Student: What is the target?

Tutor: It is a helix-turn-helix transcriptional regulator from Actinomycetes, possibly just one domain of the protein.

Student: The target's sequence is: MSKELPNGTTSEDRRVGATLRNFRQMRGFKPDQFASEIGISRPYLANIEAGRRPLSDVLLARAAEVLRVEQIAIMIPAALPSEVA

The starting design, a 72-residue minibinder, is: SEEEREERERQLEFLFYQIEYVLRLIIAVAEEEKSSVSGSNGESNGGEVERIKEEYLKVLKQFLELFLELVS

Modelled complex:
């Protein structure tokens, strides 16, 4: 509800960005191609994928449509426990 | 082709971890539901929990389908 004044990037933003990058790579999009498909610049996409910028609701919907995945699938972080198994 | 193999292995690893994470989320939702049960008449809350579980299960199904396509 109140999301004013975030402390820059969050760990969630980093996880969401990594998840987005993985789905983009899985579908075979290069960064400039994908940025064009969802209507943003390549540098802005790089910042989202690195977690330096949050993925907005509008861009989430566009990305999910382009990638053919559920929006919630992108919202799930790509937090890989380095040594779980 | 070596790049393709490495990329495919990375994608499978990604999907495997996403599947594990979604399962953990489903378990966490189930555990939270048990903790907040005492006398609460949250019928509207019960609907939200079921919806969240259904969405997580839908995501799990999508991840499994993608995984099967990658190995086929």
């Amino acid at each position: 509800m109140s999301k004013e004044l975030p402390n820059g990037t969050t760990s969630e933003d980093r996880r969401v960005g990594a998840t987005l990058r993985n789905f983009r790579q899985m579908r075979g999009f290069k960064p400039d191609q994908f940025a064009s498909e969802i209507g943003i610049s390549r540098p802005y996409l790089a910042n989202i994928e690195a977690g330096r910028r949050p993925l907005s609701d509008v861009l989430l919907a566009r990305a999910a449509e382009v990638l053919r995945v559920e929006q919630i699938a992108i919202m799930i972080p790509a937090a890989l426990p380095s040594e779980v198994a | 082709s070596e790049e393709e193999r490495e990329e495919r292995e990375r994608q499978l690893e990604f999907l495997f971890y996403q599947i594990e994470y979604v399962l953990r989320l489903i378990i966490a939702v189930a555990e939270e539901e048990k903790s907040s049960v005492s006398g609460s008449n949250g019928e509207s809350n019960g609907g939200e929990v079921e919806r969240i579980k259904e969405e997580y299960l839908k995501v799990l199904k999508q991840f499994l389908e993608l995984f099967l396509e990658l190995v086929s």

Where do they meet?

Tutor: Two binder helices lie against a site that includes the target's helical Thr19, Asn22, Phe23, Met26, Ile72 and Ala73, and its loop residues Val69, Glu70, Ile76 and Pro77. All structures and binding effects here are computed, not measured. Each step makes one substitution in the incumbent, the best design so far.

Student: The binder's Gly47, in helix 2, has no steady contact with the target. Is the Gly47Gln variant predicted to be the better binder?

Tutor: No, it is predicted to be comparable, so the starting design stays. Glutamine generally suits a helix better than glycine, but it finds no lasting partner on the target either.

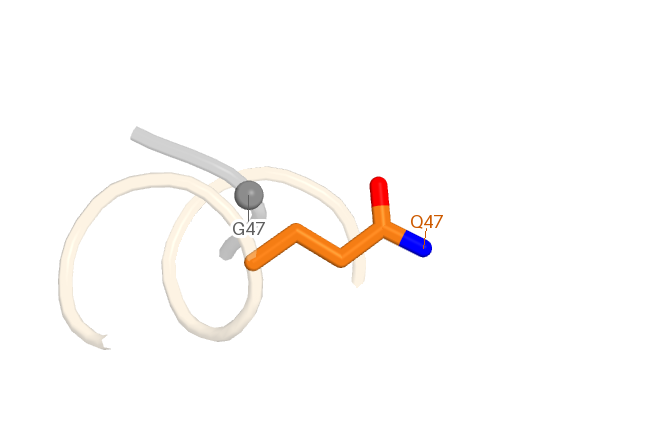
Gly47Gln, with no target residue near enough to draw; close-ups show the old side chain in gray, the new in orange and target residues in blue. The close-ups each come from a single predicted structure, whose polar contacts are dashed; only those that persist from model to model count as bonds in the text.

Student: Val59, in the same helix, rests against the target's Glu70, Ile72 and Ala73. Is Val59Gln harmful or helpful?

Tutor: Very harmful, apparently: the prediction no longer places the binder with confidence. A longer, polar side chain probably fits badly against the nonpolar Ile72 and Ala73.

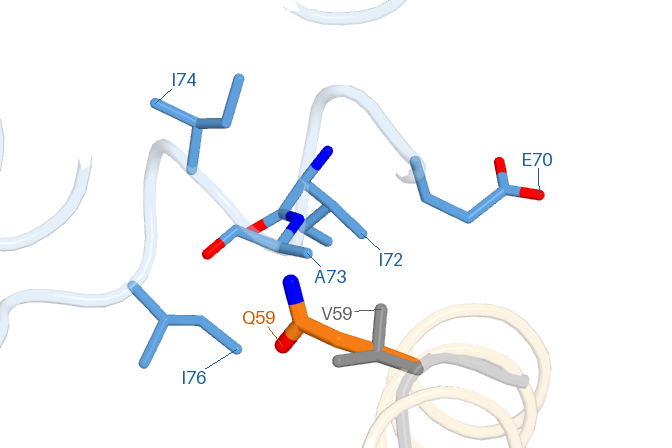
Val59Gln laid onto the earlier pose, beside target Glu70, Ile72, Ala73, Ile74 and Ile76.

Student: The binder's Gln62 hydrogen-bonds to the backbone of target Arg68 and Glu70 and lies against Val69. Hypothetically, would Gln62Leu make binding worse or better?

Tutor: Worse, by prediction, and no reliable pose emerges. Leucine has no amide to offer, so it would likely cover those polar backbone groups without satisfying them.

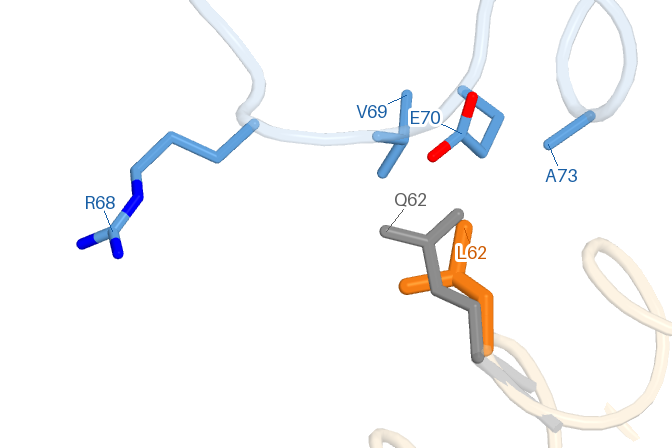
Gln62Leu laid onto the earlier pose, near target Arg68, Val69, Glu70 and Ala73.

Student: Gln18, in the binder's helix 1, only grazes the target's Thr19, Ala73, Ile76, Pro77 and Ala78. Is the Gln18Val version expected to bind better than the incumbent?

Tutor: No, it is expected to be a far poorer binder, with an uncertain placement. Such light contacts hardly explain that. Perhaps the spot needs a slender polar side chain, and valine is nonpolar and branches right beside the backbone.

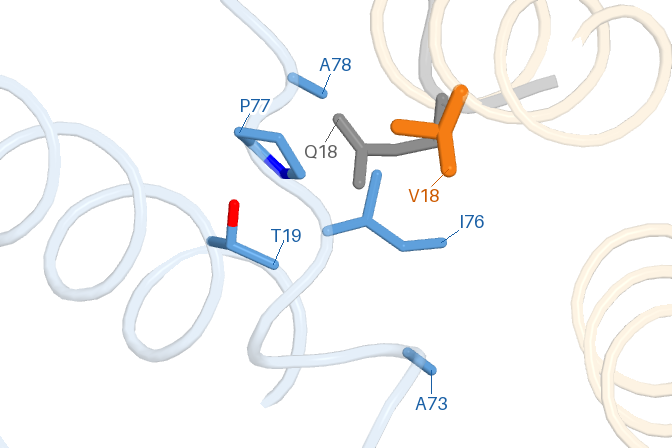
Val in place of Gln18, with target Thr19, Ala73, Ile76, Pro77 and Ala78.

Student: Back at the binder's Val59, against target Glu70, Ile72 and Ala73, how would you sum up the predicted consequence of Val59Ala?

Tutor: Improvement, and a large one, so this becomes the incumbent. Ala59 touches only Ile72. Elsewhere, the binder's Gln18 gains a hydrogen bond to target Arg15, Tyr21 settles against that arginine, and Glu32 reaches target Leu80. The binder's Tyr56 leaves Ile72, and Gln62 gives up its bond to the Arg68 backbone. I infer that valine is slightly too bulky here, and that alanine, which also favors helices, lets the binder seat more comfortably.

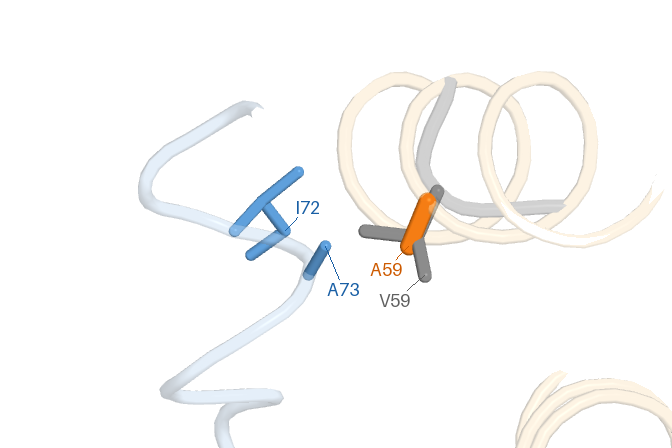
Val59Ala, with the old binder laid onto the new pose, beside target Ile72 and Ala73.

Student: With Ala59 carried forward, the binder's Leu66 sits against target Phe23. Is Leu66Met predicted to bind better?

Tutor: No, about the same, and leucine stays. Methionine keeps Phe23 and also reaches the target's Met26 and Val69, while the binder's Gln18 loses its bond to Arg15. Either nonpolar side chain seems adequate, and touching more residues brings no evident gain.

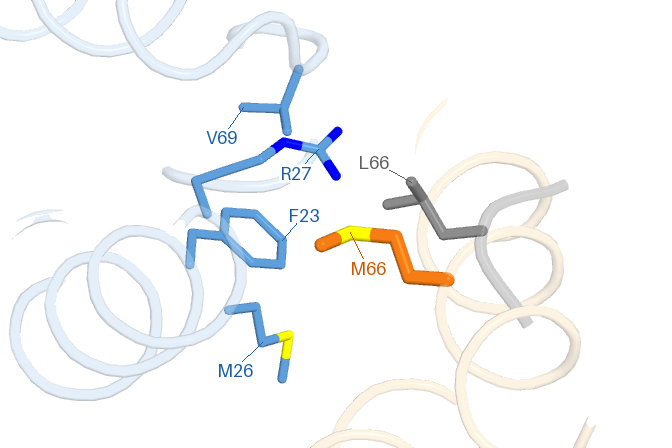
Leu66Met among target Phe23, Met26, Arg27 and Val69.

Student: Leu15, in the binder's helix 1, leans on target Met26. Does Leu15Val hurt or help?

Tutor: It is predicted to hurt. Valine only brushes Met26, and contacts from the binder's Glu32, Tyr56 and Gln62 to target Leu80, Ile76 and Glu70, respectively, also go. Valine is still hydrophobic, but probably too short to cover the methionine.

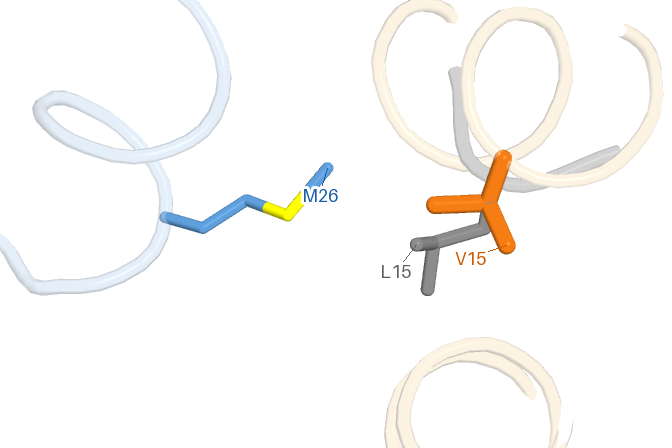
Leu15Val next to target Met26.

Student: The binder's Glu55 touches target Ile72. Would reversing its charge with Glu55Arg make binding worse or better?

Tutor: Neither, in the prediction, so glutamate remains. Arginine still touches Ile72. The binder's Lys58 gains a salt bridge with target Glu70, while Gln18 loses its bond to Arg15. Both side chains have a nonpolar stem to lay on an isoleucine, which may matter more than the charge at the tip.

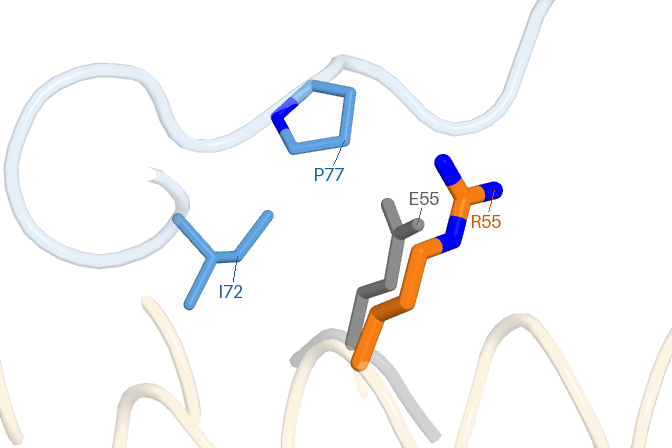
Glu55Arg near target Ile72 and Pro77.

Student: The binder's Ala59 contacts just Ile72 on the target. Is the Ala59Trp version expected to outdo the incumbent?

Tutor: No, its predicted binding is far poorer, and it has no dependable pose. With alanine ahead of valine, and both glutamine and tryptophan far behind, the likely explanation is a shortage of room. A bulky ring would hold helix 2 away from the target.

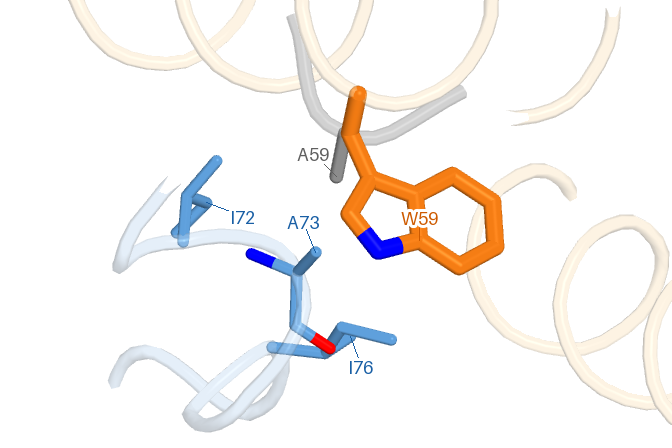
Ala59Trp against target Ile72, Ala73 and Ile76.

Student: In the incumbent, the binder's Gln18 hydrogen-bonds to target Arg15. In brief, what is the predicted effect of Gln18Phe?

Tutor: A steep decline, leaving the binder's position unresolved. Phenylalanine cannot make that bond, but the Met66 and Arg55 variants lose it without penalty. I suspect the rigid, nonpolar ring is itself a poor fit.

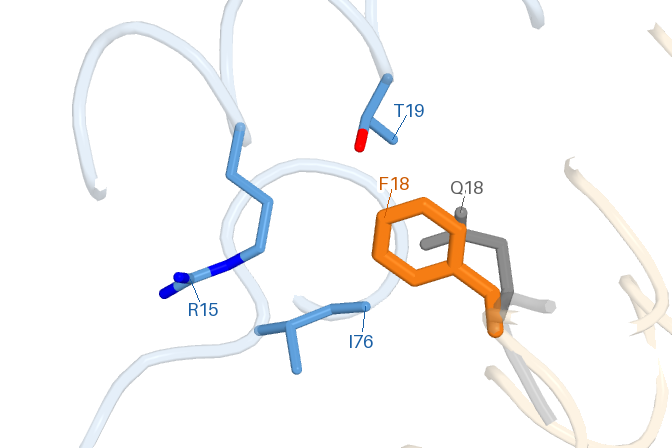
Gln18Phe with target Arg15, Thr19 and Ile76.

Student: The binder's Phe14 spreads across target Thr19, Asn22, Phe23 and Met26. Is Phe14Ser predicted to be the better binder?

Tutor: No, it is predicted to be worse. Serine touches only Asn22, with which it forms a hydrogen bond. The binder also gains a bond from Gln18 to Thr19, a contact from Leu66 to Met26 and a salt bridge from Glu69 to Arg27, though Gln62 stops resting against target Glu70. These additions apparently cannot replace a ring that covers a broad patch of the target helix.

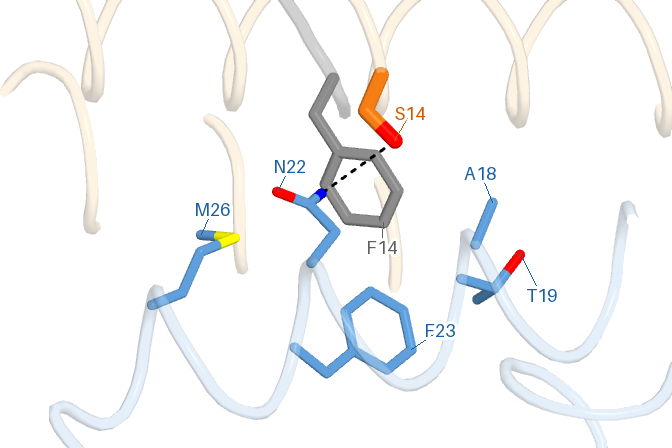
Phe14Ser facing target Ala18, Thr19, Asn22, Phe23 and Met26.

Student: The binder's Leu66 still rests on target Phe23. Is Leu66Tyr harmful or helpful?

Tutor: Severely harmful, it appears, as the modelled complex has no trustworthy arrangement. Pairing two aromatic rings sounds attractive, but a space that accepts leucine or flexible methionine may not accommodate a stiff ring with a polar hydroxyl.

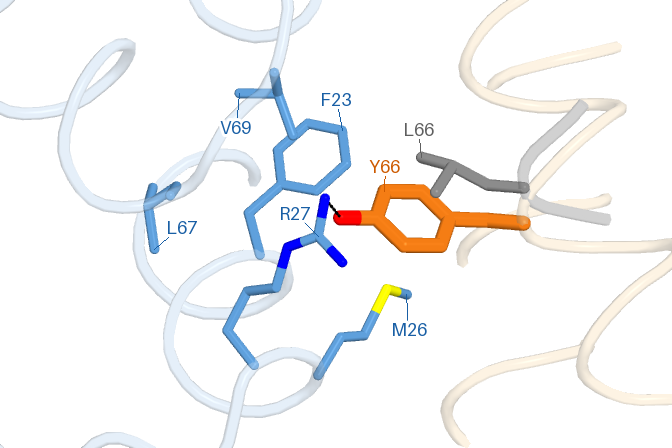
Leu66Tyr amid target Phe23, Met26, Arg27, Leu67 and Val69.

Student: Suppose the binder's Gln18, bonded to target Arg15, is given another polar side chain. Would Gln18Thr make binding worse or better?

Tutor: Much worse, according to the prediction. Threonine merely skims target Ile76, and the binder shifts. Its Ala59 picks up Ala73 and its Leu66 picks up Met26, but Phe14 leaves Phe23, Glu32 leaves Leu80, and Tyr56 loses a hydrogen bond to the target's Pro77 backbone. Polarity alone seems insufficient. Given the valine and phenylalanine results, glutamine's reach and flexibility probably count too.

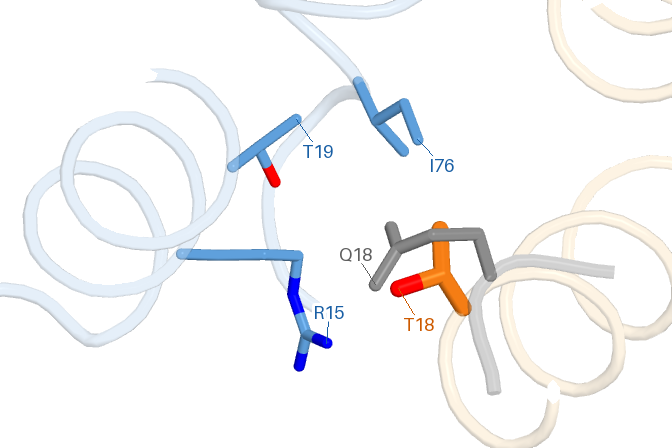
Gln18Thr near target Arg15, Thr19 and Ile76.

Student: Gln11, in the binder's helix 1, touches target Met26. Is the Gln11Asn version expected to bind better than the incumbent?

Tutor: Yes, it is the better binder by prediction, and it becomes the incumbent. Asparagine still touches Met26, and the binder's Gln18 loses its bond to Arg15. The contacts do not explain the gain, although an amide one carbon shorter might sit more neatly beside the methionine.

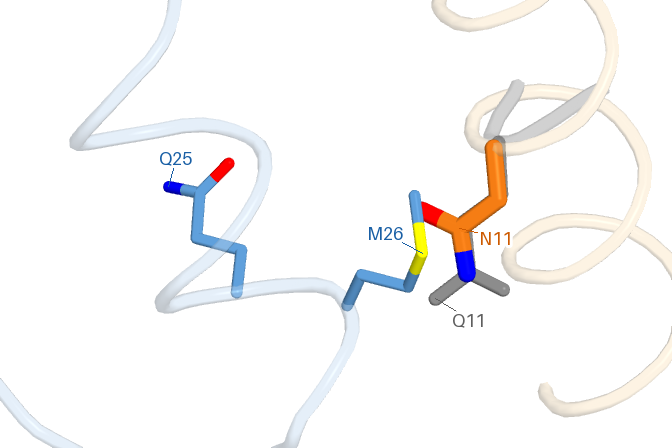
Gln11Asn beside target Gln25 and Met26.

Student: The design now carries Asn11 and Ala59. Its Glu2 makes no persistent contact with the target. What is the predicted effect of Glu2Ser?

Tutor: None, and the incumbent stands. Serine makes no steady contact either, so this end of helix 1 probably contributes little to the interface.

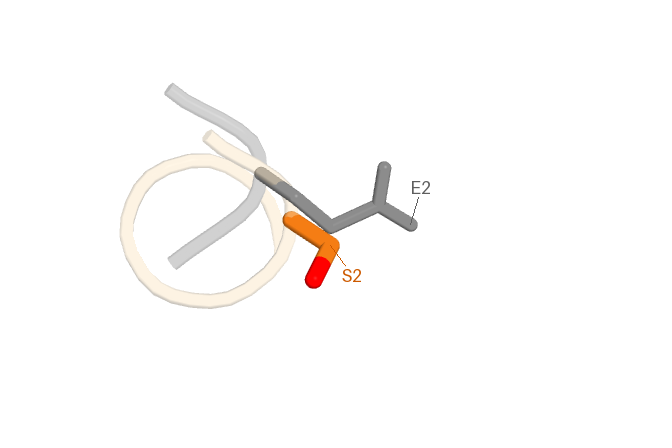
Glu2Ser, with no target residue close enough to be drawn.

Student: Further along that helix, Ala28 also lacks a steady partner on the target. Is Ala28Ile predicted to bind better?

Tutor: No, the two come out comparable, and alanine stays. Isoleucine does reach Ala79 in the target's loop, but a small contact at the rim presumably buries too little surface to matter.

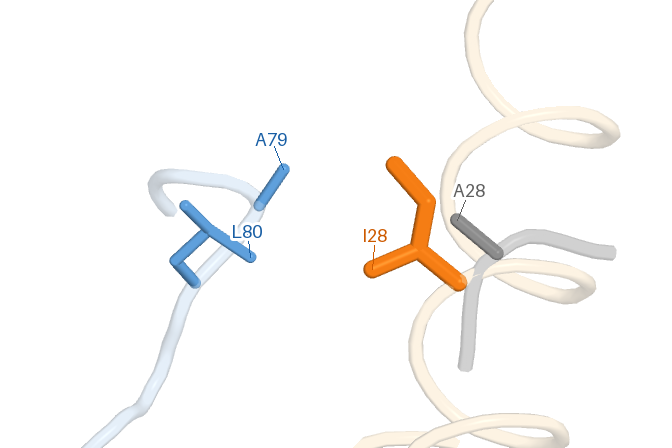
Ala28Ile near target Ala79 and Leu80.

Student: The binder's Phe14 covers target Thr19, Asn22, Phe23 and Met26, and Phe14Tyr adds just a hydroxyl. Is that harmful or helpful?

Tutor: Strongly harmful in the prediction, and the pose shifts. Tyrosine leaves Phe23 and Met26, lies against the target's Ala18, Thr19, Asn22, Leu80 and Pro81, and hydrogen-bonds to Thr19. The binder's Gln18 gains contacts with Thr19 and Ala78. Its Tyr21 trades Arg15, hydrogen bond included, for Pro77, while its Tyr56 loses the bond to the Pro77 backbone. The hydroxyl may be unwelcome where the ring normally sits. Serine also loses Phe23 and Met26, which suggests that covering them is central to this position's job.

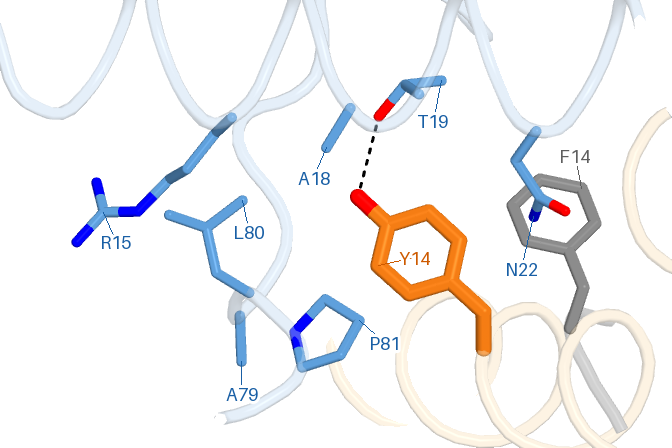
Phe14Tyr with target Arg15, Ala18, Thr19, Asn22, Ala79, Leu80 and Pro81.

Student: In this incumbent, the binder's Gln18 has no bond to target Arg15 and only brushes Thr19 and Ile76. Would Gln18Phe now make binding worse or better?

Tutor: Far worse again, as computed, with no convincing placement. There is no Arg15 bond to lose this time, which supports the idea that the ring itself fits badly. A residue with few contacts can still be hard to replace.

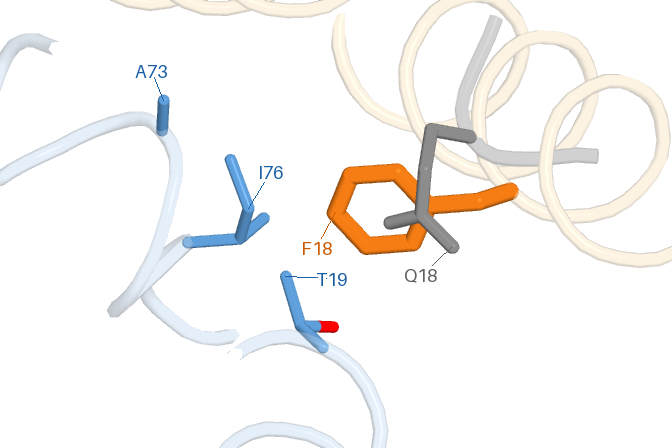
Gln18Phe beside target Thr19, Ala73 and Ile76.

Student: The binder's Leu15 still lies on target Met26. Is the Leu15Ala version expected to be a better binder than the incumbent?

Tutor: No, it is expected to be much poorer, and its pose is uncertain. Shortening leucine to valine costs something, and alanine costs more, albeit in a slightly different design. That trend suggests the position needs enough hydrophobic length to reach Met26.

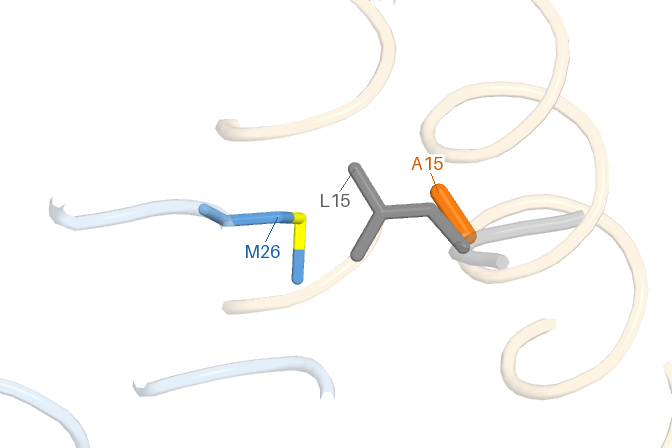
Leu15Ala opposite target Met26.

Student: Which design is best overall?

Tutor: The one with Val59Ala and Gln11Asn. It is predicted to bind far better than the starting design, and its modelled interface is confident. Its sequence is: SEEEREERERNLEFLFYQIEYVLRLIIAVAEEEKSSVSGSNGESNGGEVERIKEEYLKALKQFLELFLELVS

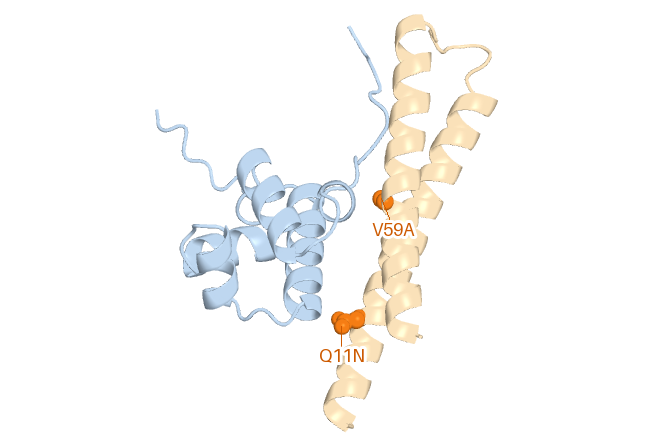
The final complex, with the target in pale blue, the binder in pale orange and the side chains that differ from the start as orange spheres.

Student: So what does this target want from a binder?

Tutor: The predictions favor nonpolar cover for the target's Phe23 and Met26: phenylalanine at binder position 14, leucine at 15, and leucine or methionine at 66. Opposite target Ile72 they favor a very small side chain, alanine, at binder position 59. They prefer glutamine at 62, where it bonds to the target's Glu70 backbone, glutamine at 18 despite its light contacts, and asparagine over glutamine at 11.

The binder's Tyr21 and Tyr56 hydrogen-bond to target Arg15 and the Pro77 backbone, respectively, and its Phe63 lies against Phe23, Ala73 and Ile76, though no step tests these three. Binder positions 2, 28, 47 and 55 tolerate the substitutions tried, with no predicted gain.

The predictions argue against bulk at 59, shorter side chains at 15, serine or tyrosine at 14, tyrosine at 66, leucine at 62, and valine, threonine or phenylalanine at 18. Overall, they favor side chains that fit the available space over those that simply add contacts.